# Reading the interface between a minibinder and SarZ

The surface we are looking at is a set of helices on SarZ, an HTH-type transcriptional regulator from Lactobacillaceae. It runs from a cluster of aromatic and aliphatic side chains, along a helical face bearing a histidine, to a patch rich in acidic residues.

The target sequence: MAPDDMTLTNQLCFSVYHASRLFTKFYKQALEPFQLTYPQYLVLLSLWEEDRQPLHKLGERLDFGSNTLTPLLKRMETNGWLTRSLPATDHRQLIVSLTEQARDTKPEIFAAIHQCVAQQNVDVSKYNDTLAMNHELIATLQRMLK

The starting design, a 69-residue minibinder with a leading loop and two helices: QRRSPFTGQTVEESIAEFRRNIRRLRRRLREAERSDSPGAAAEVAYLRRALRRALRAYRAFLREVRRQQ

In silico complex, binder last:
Amino acid sequence: MAPDDMTLTNQLCFSVYHASRLFTKFYKQALEPFQLTYPQYLVLLSLWEEDRQPLHKLGERLDFGSNTLTPLLKRMETNGWLTRSLPATDHRQLIVSLTEQARDTKPEIFAAIHQCVAQQNVDVSKYNDTLAMNHELIATLQRMLK
Amino acid sequence: QRRSPFTGQTVEESIAEFRRNIRRLRRRLREAERSDSPGAAAEVAYLRRALRRALRAYRAFLREVRRQQ
């Protein structure tokens, strides 16, 4: 291993960390008209894929601990994006559901993200390979942590 | 059409979703305009705003798609 390989920019862990922080800043700008944070957008992404999820499933999918997820969902409920309810038949599982506002606003949110990306004149389709490689990295890290 | 890694949708899927949403908003607005229930006026106001926003966003999306051709 050459000494130059030990620089911060040559570390895979830093590359992923830095990209994640930049995604937070990018989506903050794109989501500003909707007063949504990046984590709140991830919650909406999960619910737009599968509505009416148990709280624990949502937390697992997003890798959020309960100390992070509960106050985030409470704020989203206050702002009209989702509701939380206990089914009469199973009091152990709080169910998270989209409001009509969240359903109605989905195409506008995606269009705003599309517009922010398009304004940069970047061919985004090439980053589908990056997404696939990130999926493999995540799977590897998950196996290593078991 | 190529799927965007930023939204998970192709252009065609985005157009189809806009059209479905706008049709749904128009239907809900017609129903609310015919309703005598106590909440009907507030529902109409919300739906008119939601429909205007959806149409504006859809037109802007189509302009951007054309610009990229």

Every structure and outcome here came from computation, and no affinity was measured. A script made each variant from the best design so far, which I will call the working design. Replaced residues always belonged to the binder, and their partners to the target.

## The loop and the two helices

We began with tryptophan in place of Phe6 and leucine in place of Arg24. In the loop, Phe6 nestled among the target's Phe23, Phe26, Val117 and Val124, with a backbone hydrogen bond to Tyr27. On helix 1, Arg24 formed salt bridges with Glu100 and Asp104. With these replacements, predicted binding appeared greatly diminished. No reliable pose emerged, so I can only suggest that the larger ring crowded its neighbours, or that the positive charge was missed.

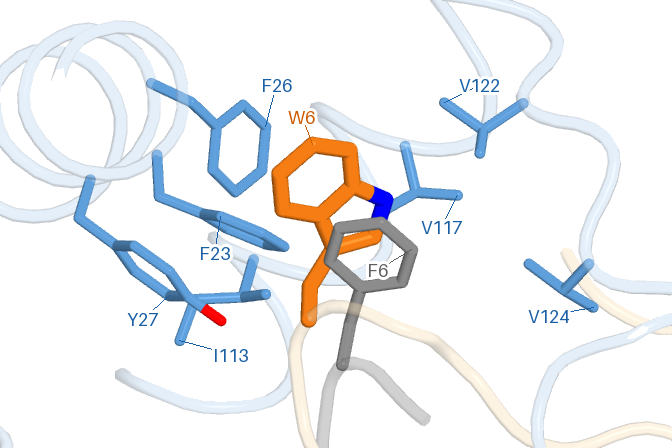
Tryptophan in place of Phe6, with the old side chain gray, the new one orange, and target residues including Phe23, Phe26 and Val117 blue. Throughout, dashed lines are the polar contacts of just the one model drawn; some don't hold up in repeat predictions, and the text doesn't count them.

Next, on helix 2, came histidine in place of Arg53 and aspartate in place of Glu64. Arg53 had paired with the target's Glu108, while Glu64 rested against His114 and Ala118. With both swapped in, the design ended up a far weaker predicted binder. Its placement was uncertain, but histidine, shorter and mostly neutral, would plausibly struggle to keep that salt bridge.

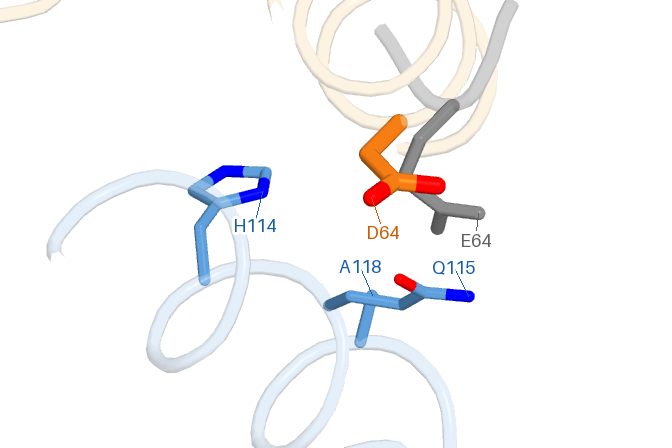
Aspartate in place of Glu64, near the target's His114, Gln115 and Ala118.

Helix 1 then received tryptophan in place of Phe18, which lay against the target's Pro107 and Ala111, and glutamate in place of Arg28, which bridged to Glu100 and Asp104. Per the model, this pair probably impaired recognition severely. There was no trustworthy complex to inspect; repulsion between acids and excess ring bulk were both possible causes.

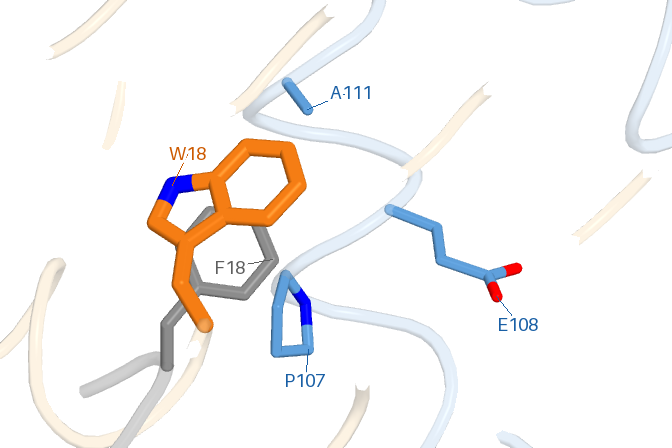
Tryptophan in place of Phe18, beside the target's Pro107, Glu108 and Ala111.

Near the end of helix 2, a variant put arginine in place of Glu64 and tyrosine in place of Gln68. Glu64 had leaned on the target's His114 and Ala118, which Gln68 only grazed. The computed verdict: probably a far worse binder. The binder found no dependable position, leaving no contacts to explain why.

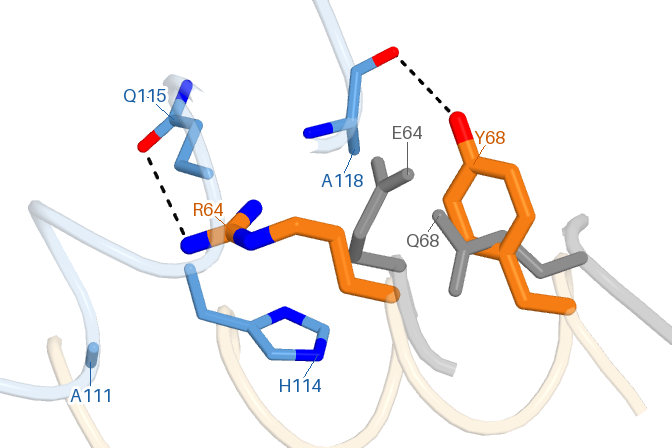
Arginine in place of Glu64 and tyrosine in place of Gln68, near the target's His114, Gln115 and Ala118.

Then came serine in place of Arg3 and threonine in place of Ser14. Arg3, in the loop, had a backbone hydrogen bond to the target's Asn128; Ser14, on helix 1, had no consistent partner. Predicted binding improved, and this became the working design. Ser3 kept the backbone bond, while Thr14 met Ala111 and His114 and hydrogen-bonded to the latter. Binder Thr7 also reached His114, although Arg2 left Ser125. Threonine's extra methyl may have filled a gap, but neither replacement was tested alone.

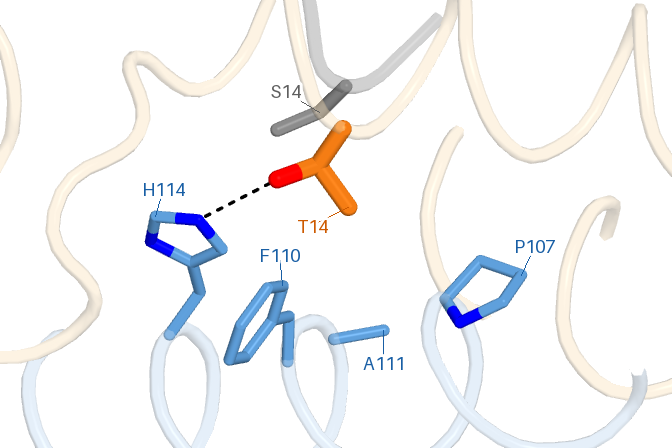
Threonine in place of Ser14, with the target's Pro107, Phe110, Ala111 and His114.

## Around the aromatic cluster

Tryptophan in place of Phe6 returned, now with isoleucine in place of Glu17. Phe6 still occupied the target's aromatic cluster, and Glu17, on helix 1, touched Pro107 and formed a salt bridge with Lys106. Afterwards, the binder was predicted to hold on far more loosely than the working design. Again no convincing pose emerged. The shared tryptophan was a suspect, though isoleucine also removed a charge.

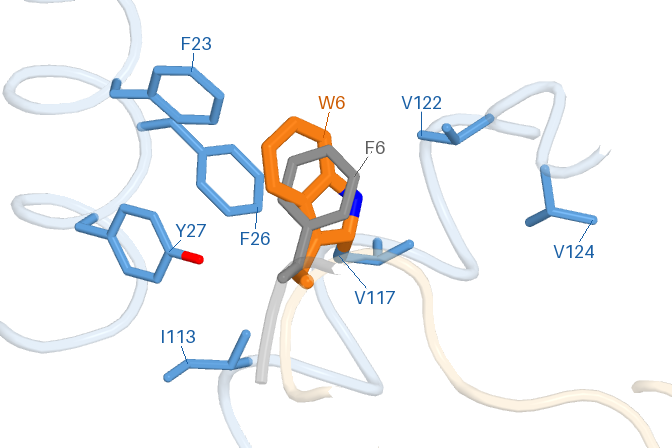
Tryptophan in place of Phe6, among the target's Phe23, Phe26, Tyr27 and Val124.

Another variant put tyrosine in place of Phe6, in that same cluster, and phenylalanine in place of Ala54, which brushed the target's Glu108 from helix 2. In their presence, modelled binding appeared sharply diminished. The binder could not be placed with confidence. Burying a hydroxyl among nonpolar groups may have been costly, or the new helix ring may have lacked room.

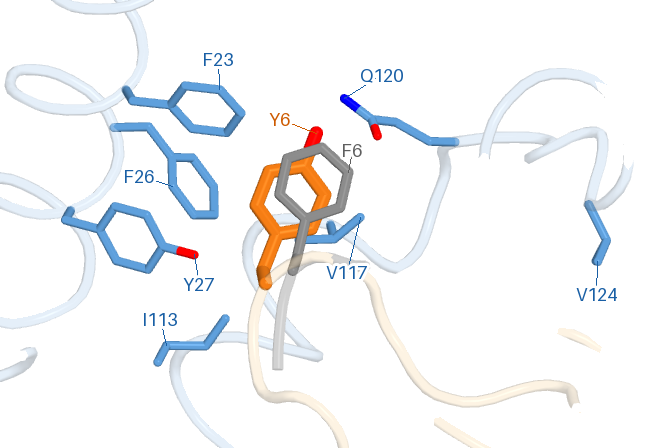
Tyrosine in place of Phe6, among the target's Phe23, Phe26, Tyr27 and Val117.

Now consider asparagine in place of Thr7 and leucine in place of Gln68. The loop's Thr7 had sat against the target's Phe110, Ile113 and His114, whereas Gln68 scarcely reached Ala118. These swaps left a much weaker predicted binder. Leu68 stayed peripheral, but Asn7 only skimmed the surface, Phe6 lost Val124, and the hydrogen bonds from Ser3 and Thr14 disappeared. A polar amide probably suited this greasy spot poorly.

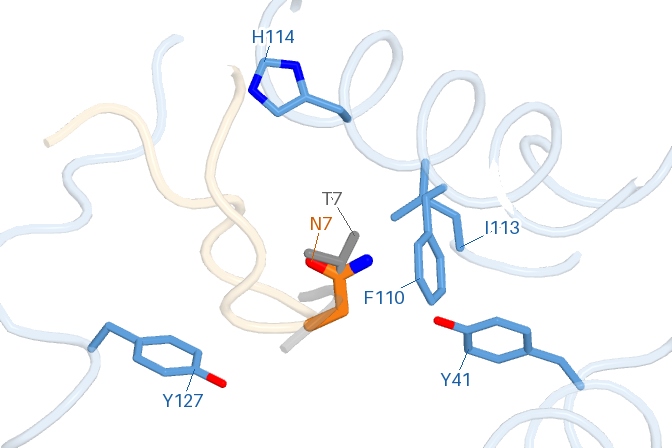
Asparagine in place of Thr7, near the target's Tyr41, Phe110, Ile113 and His114.

The loop next took arginine in place of Pro5, which rested on the target's Tyr127 and Asn128, and methionine in place of Phe6, the cluster's occupant. According to the model, recognition probably suffered greatly. Arg5 lay against Tyr127 and made a backbone hydrogen bond to it, but Met6 reached only Val117 and Tyr127, abandoning Phe23, Phe26 and Tyr27. I would infer a loss of aromatic packing, and perhaps of proline's rigidity.

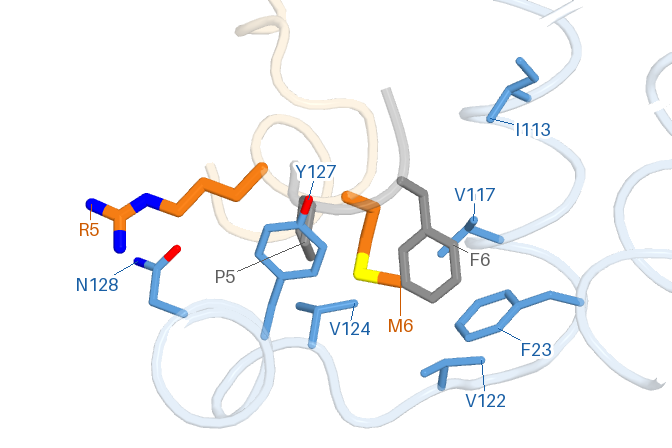
Arginine in place of Pro5 and methionine in place of Phe6, with the target's Phe23, Val117 and Tyr127.

## The histidine and its flanks

On helix 1 we had serine in place of Val11 and valine in place of Thr14. Both old residues touched the target's His114; Thr14 also hydrogen-bonded to it and contacted Ala111. Computed binding was impaired. Val14 kept the packing but lacked the hydroxyl for that bond, while Ser11 gained a backbone bond to His114. In the loop, Pro5 traded Tyr127 for Val117 and Val122, Ser3 lost Asn128, and Phe6 lost Val124. The missing hydroxyl or the shifted loop could have been responsible.

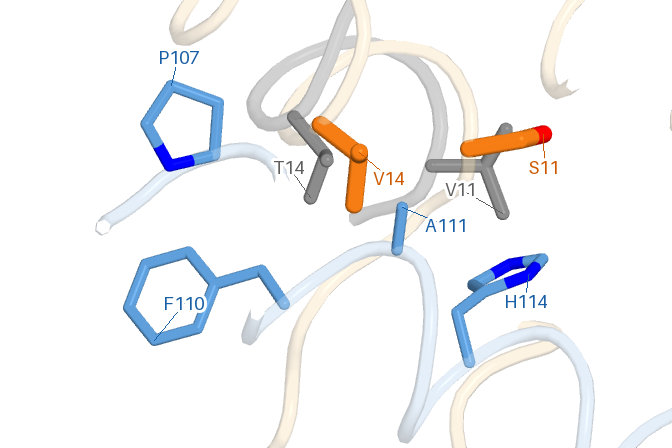
Serine in place of Val11 and valine in place of Thr14, near the target's Ala111 and His114.

The following variant carried phenylalanine in place of Pro5 and arginine in place of Glu64. Pro5 had contacted the target's Tyr127 and Asn128, and Glu64 by now only brushed Gln115 and Ala118. After these replacements, the modelled grip was far looser than the working design's. Phe5 met Val122 and Tyr127, and Arg64 hydrogen-bonded to Gln115, yet Ser3, Phe6 and Thr7 all lost contacts. The gains apparently did not compensate for a disturbed loop.

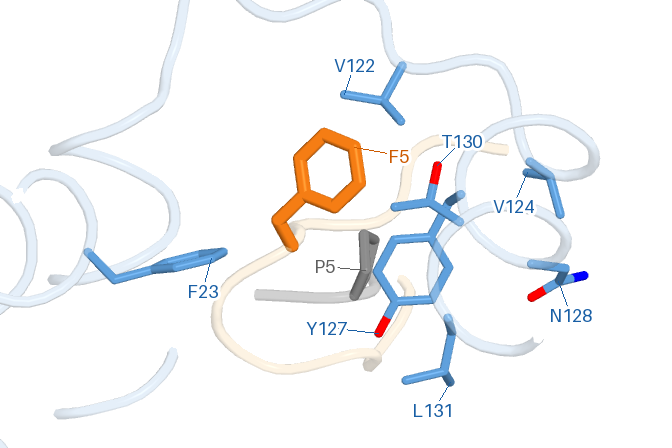
Phenylalanine in place of Pro5, beside the target's Val122, Tyr127 and Asn128.

Then we had aspartate in place of Glu17, the partner of the target's Lys106 and Pro107, and glutamate in place of Gln68, at the fringe of Ala118. With these present, predicted binding appeared enhanced, and both entered the working design. Asp17 kept the salt bridge and the Pro107 contact. Glu68 hydrogen-bonded to His114, which Thr7 and Thr14 released. A carboxylate may have suited that histidine better, though the shorter acid at position 17 could also have helped.

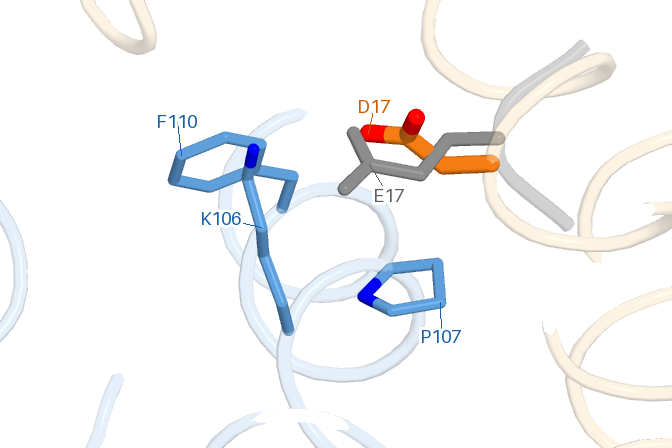
Aspartate in place of Glu17, with the target's Lys106, Pro107 and Phe110.

## The acidic patch and the loop's edge

Next came glutamine in place of Asp17, which paired with the target's Lys106, and aspartate in place of Asn21, which hydrogen-bonded from helix 1 to the backbone of Asp104. Swapping these in gave a far weaker predicted binder. Both new residues touched Pro107, but the salt bridge and hydrogen bond were gone. That seemed chemically reasonable: glutamine has no charge, and aspartate lacks asparagine's hydrogen-bond donor.

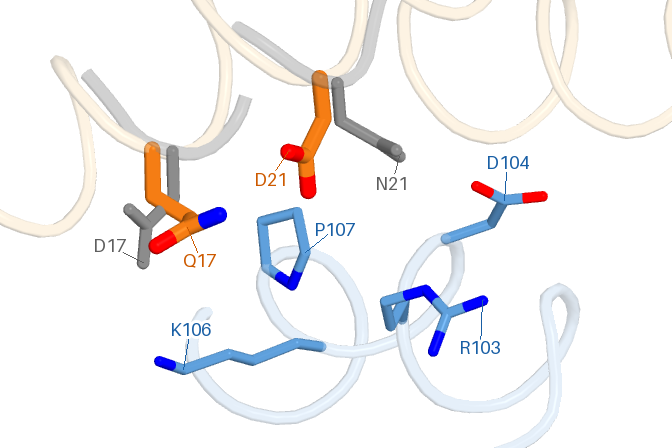
Glutamine in place of Asp17 and aspartate in place of Asn21, near the target's Asp104, Lys106 and Pro107.

Another variant combined isoleucine in place of Pro5, then against the target's Val124 and Tyr127, with glutamate in place of Asp17, beside Lys106 and Pro107. Per the model, recognition was probably much impaired. Glu17 retained the salt bridge, Ile5 kept only Tyr127, and Phe6 gained packing against Tyr27. Such small shifts hardly explained the drop, though proline may have mattered for the loop's shape.

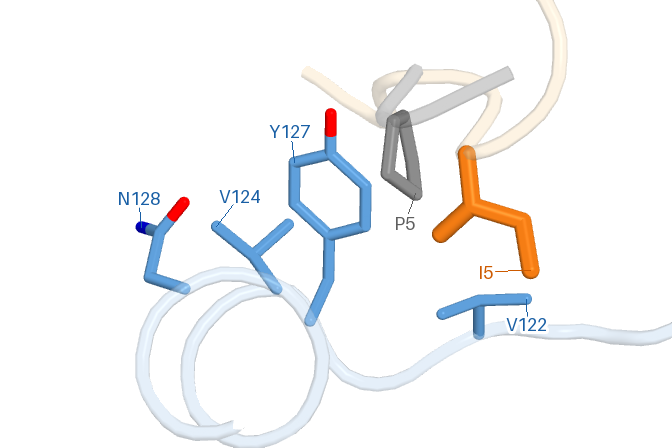
Isoleucine in place of Pro5, beside the target's Val124, Tyr127 and Asn128.

The loop then received tyrosine in place of Arg2, which grazed the target's Ser125, and methionine in place of Thr7, which lay on Phe110 and Ile113. The prediction read: probably a much worse binder. Tyr2 found no lasting partner, while Met7 kept threonine's neighbours and added His114. The contacts did not account for this result; perhaps the loop favored a compact, branched residue.

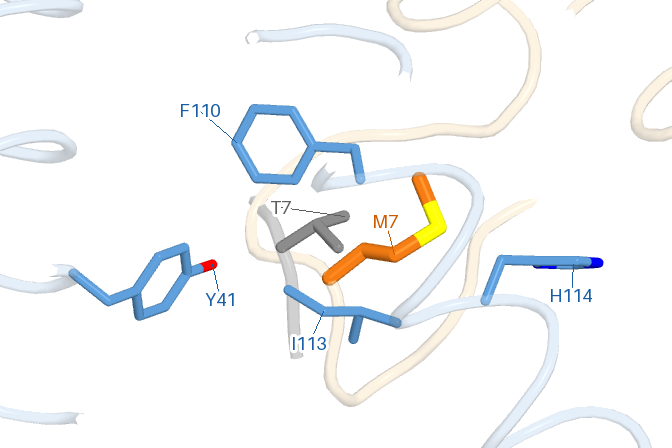
Methionine in place of Thr7, with the target's Tyr41, Phe110, Ile113 and His114.

Back on helix 1 came proline in place of Val11 and tyrosine in place of Leu25. The old residues made only glancing contact with the target's His114 and Asp104, respectively. Modelled binding improved, and both replacements were carried forward. Pro11 remained marginal, while Tyr25 lay against Asp104 and hydrogen-bonded to it. Binder Thr14 gained Pro107, and Arg28 lost its bridge to Asp104. Tyrosine's long reach plausibly helped, and proline may have steadied the start of the helix.

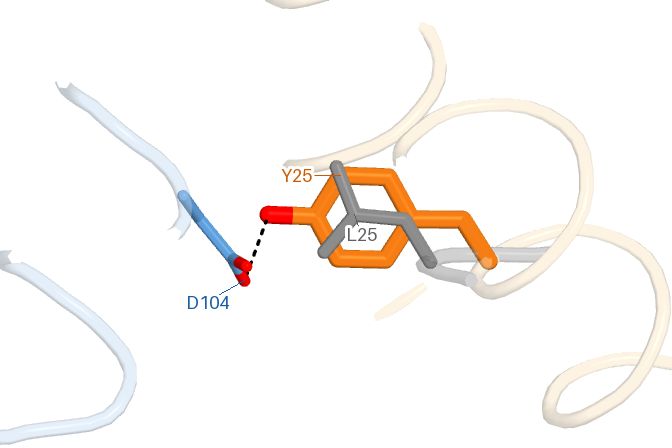
Tyrosine in place of Leu25, beside the target's Asp104.

Now take tyrosine in place of Pro5, which rested on the target's Tyr127, and histidine in place of Asn21, which bonded to the backbone of Asp104. After this pair, the binder was expected to hold on far more loosely than the working design. Yet Tyr5 hydrogen-bonded to Asn128, His21 bonded to the backbone of Arg103, and binder Arg24 regained a bridge to Glu100. These contacts left the decline unexplained, although proline had once more been removed.

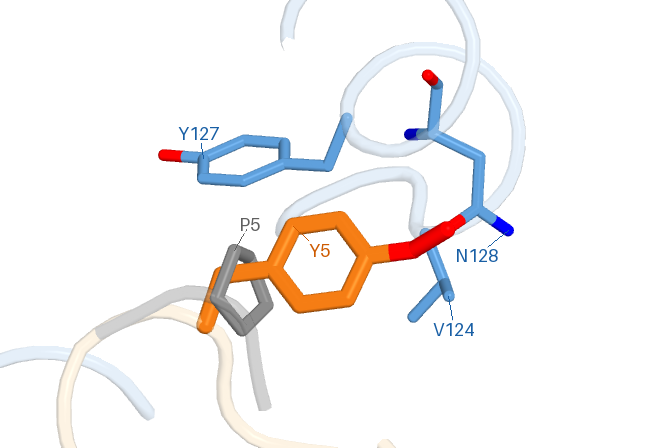
Tyrosine in place of Pro5, near the target's Val124, Tyr127 and Asn128.

## The whole interface

The best design carried Ser3, Pro11, Thr14, Asp17, Tyr25 and Glu68. It was predicted to bind far better than the starting design, with a confidently modelled interface.

Its sequence: QRSSPFTGQTPEETIADFRRNIRRYRRRLREAERSDSPGAAAEVAYLRRALRRALRAYRAFLREVRREQ

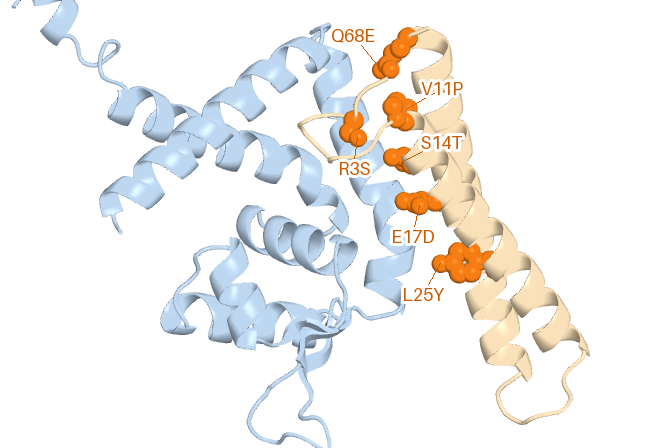
The final complex, with the target pale blue, the binder pale orange, and side chains that differ from the start as orange spheres.

So what did this target want? Replacements came in pairs, so each preference remains an inference. In the binder's loop, the predictions favored rigid proline at position 5 against the target's Tyr127, phenylalanine at 6 in the aromatic cluster, and compact threonine at 7 against Phe110 and Ile113. Every variant that altered one of them fared far worse.

Across the middle, they favored threonine at 14, a short acid at 17 near the target's Lys106 and Pro107, and glutamate at 68 for His114, with binder Phe18 and Phe61 supplying nonpolar packing around Ala111. Facing the target's Glu100, Asp104 and Glu108, they favored hydrogen-bond donors and positive charge: asparagine at 21, tyrosine at 25, and arginines at 24, 28 and 53.

The predictions argued against enlarging the rings at 6 and 18, removing those arginines, pointing acids at the acidic patch, and trading the loop's original fit for extra contacts.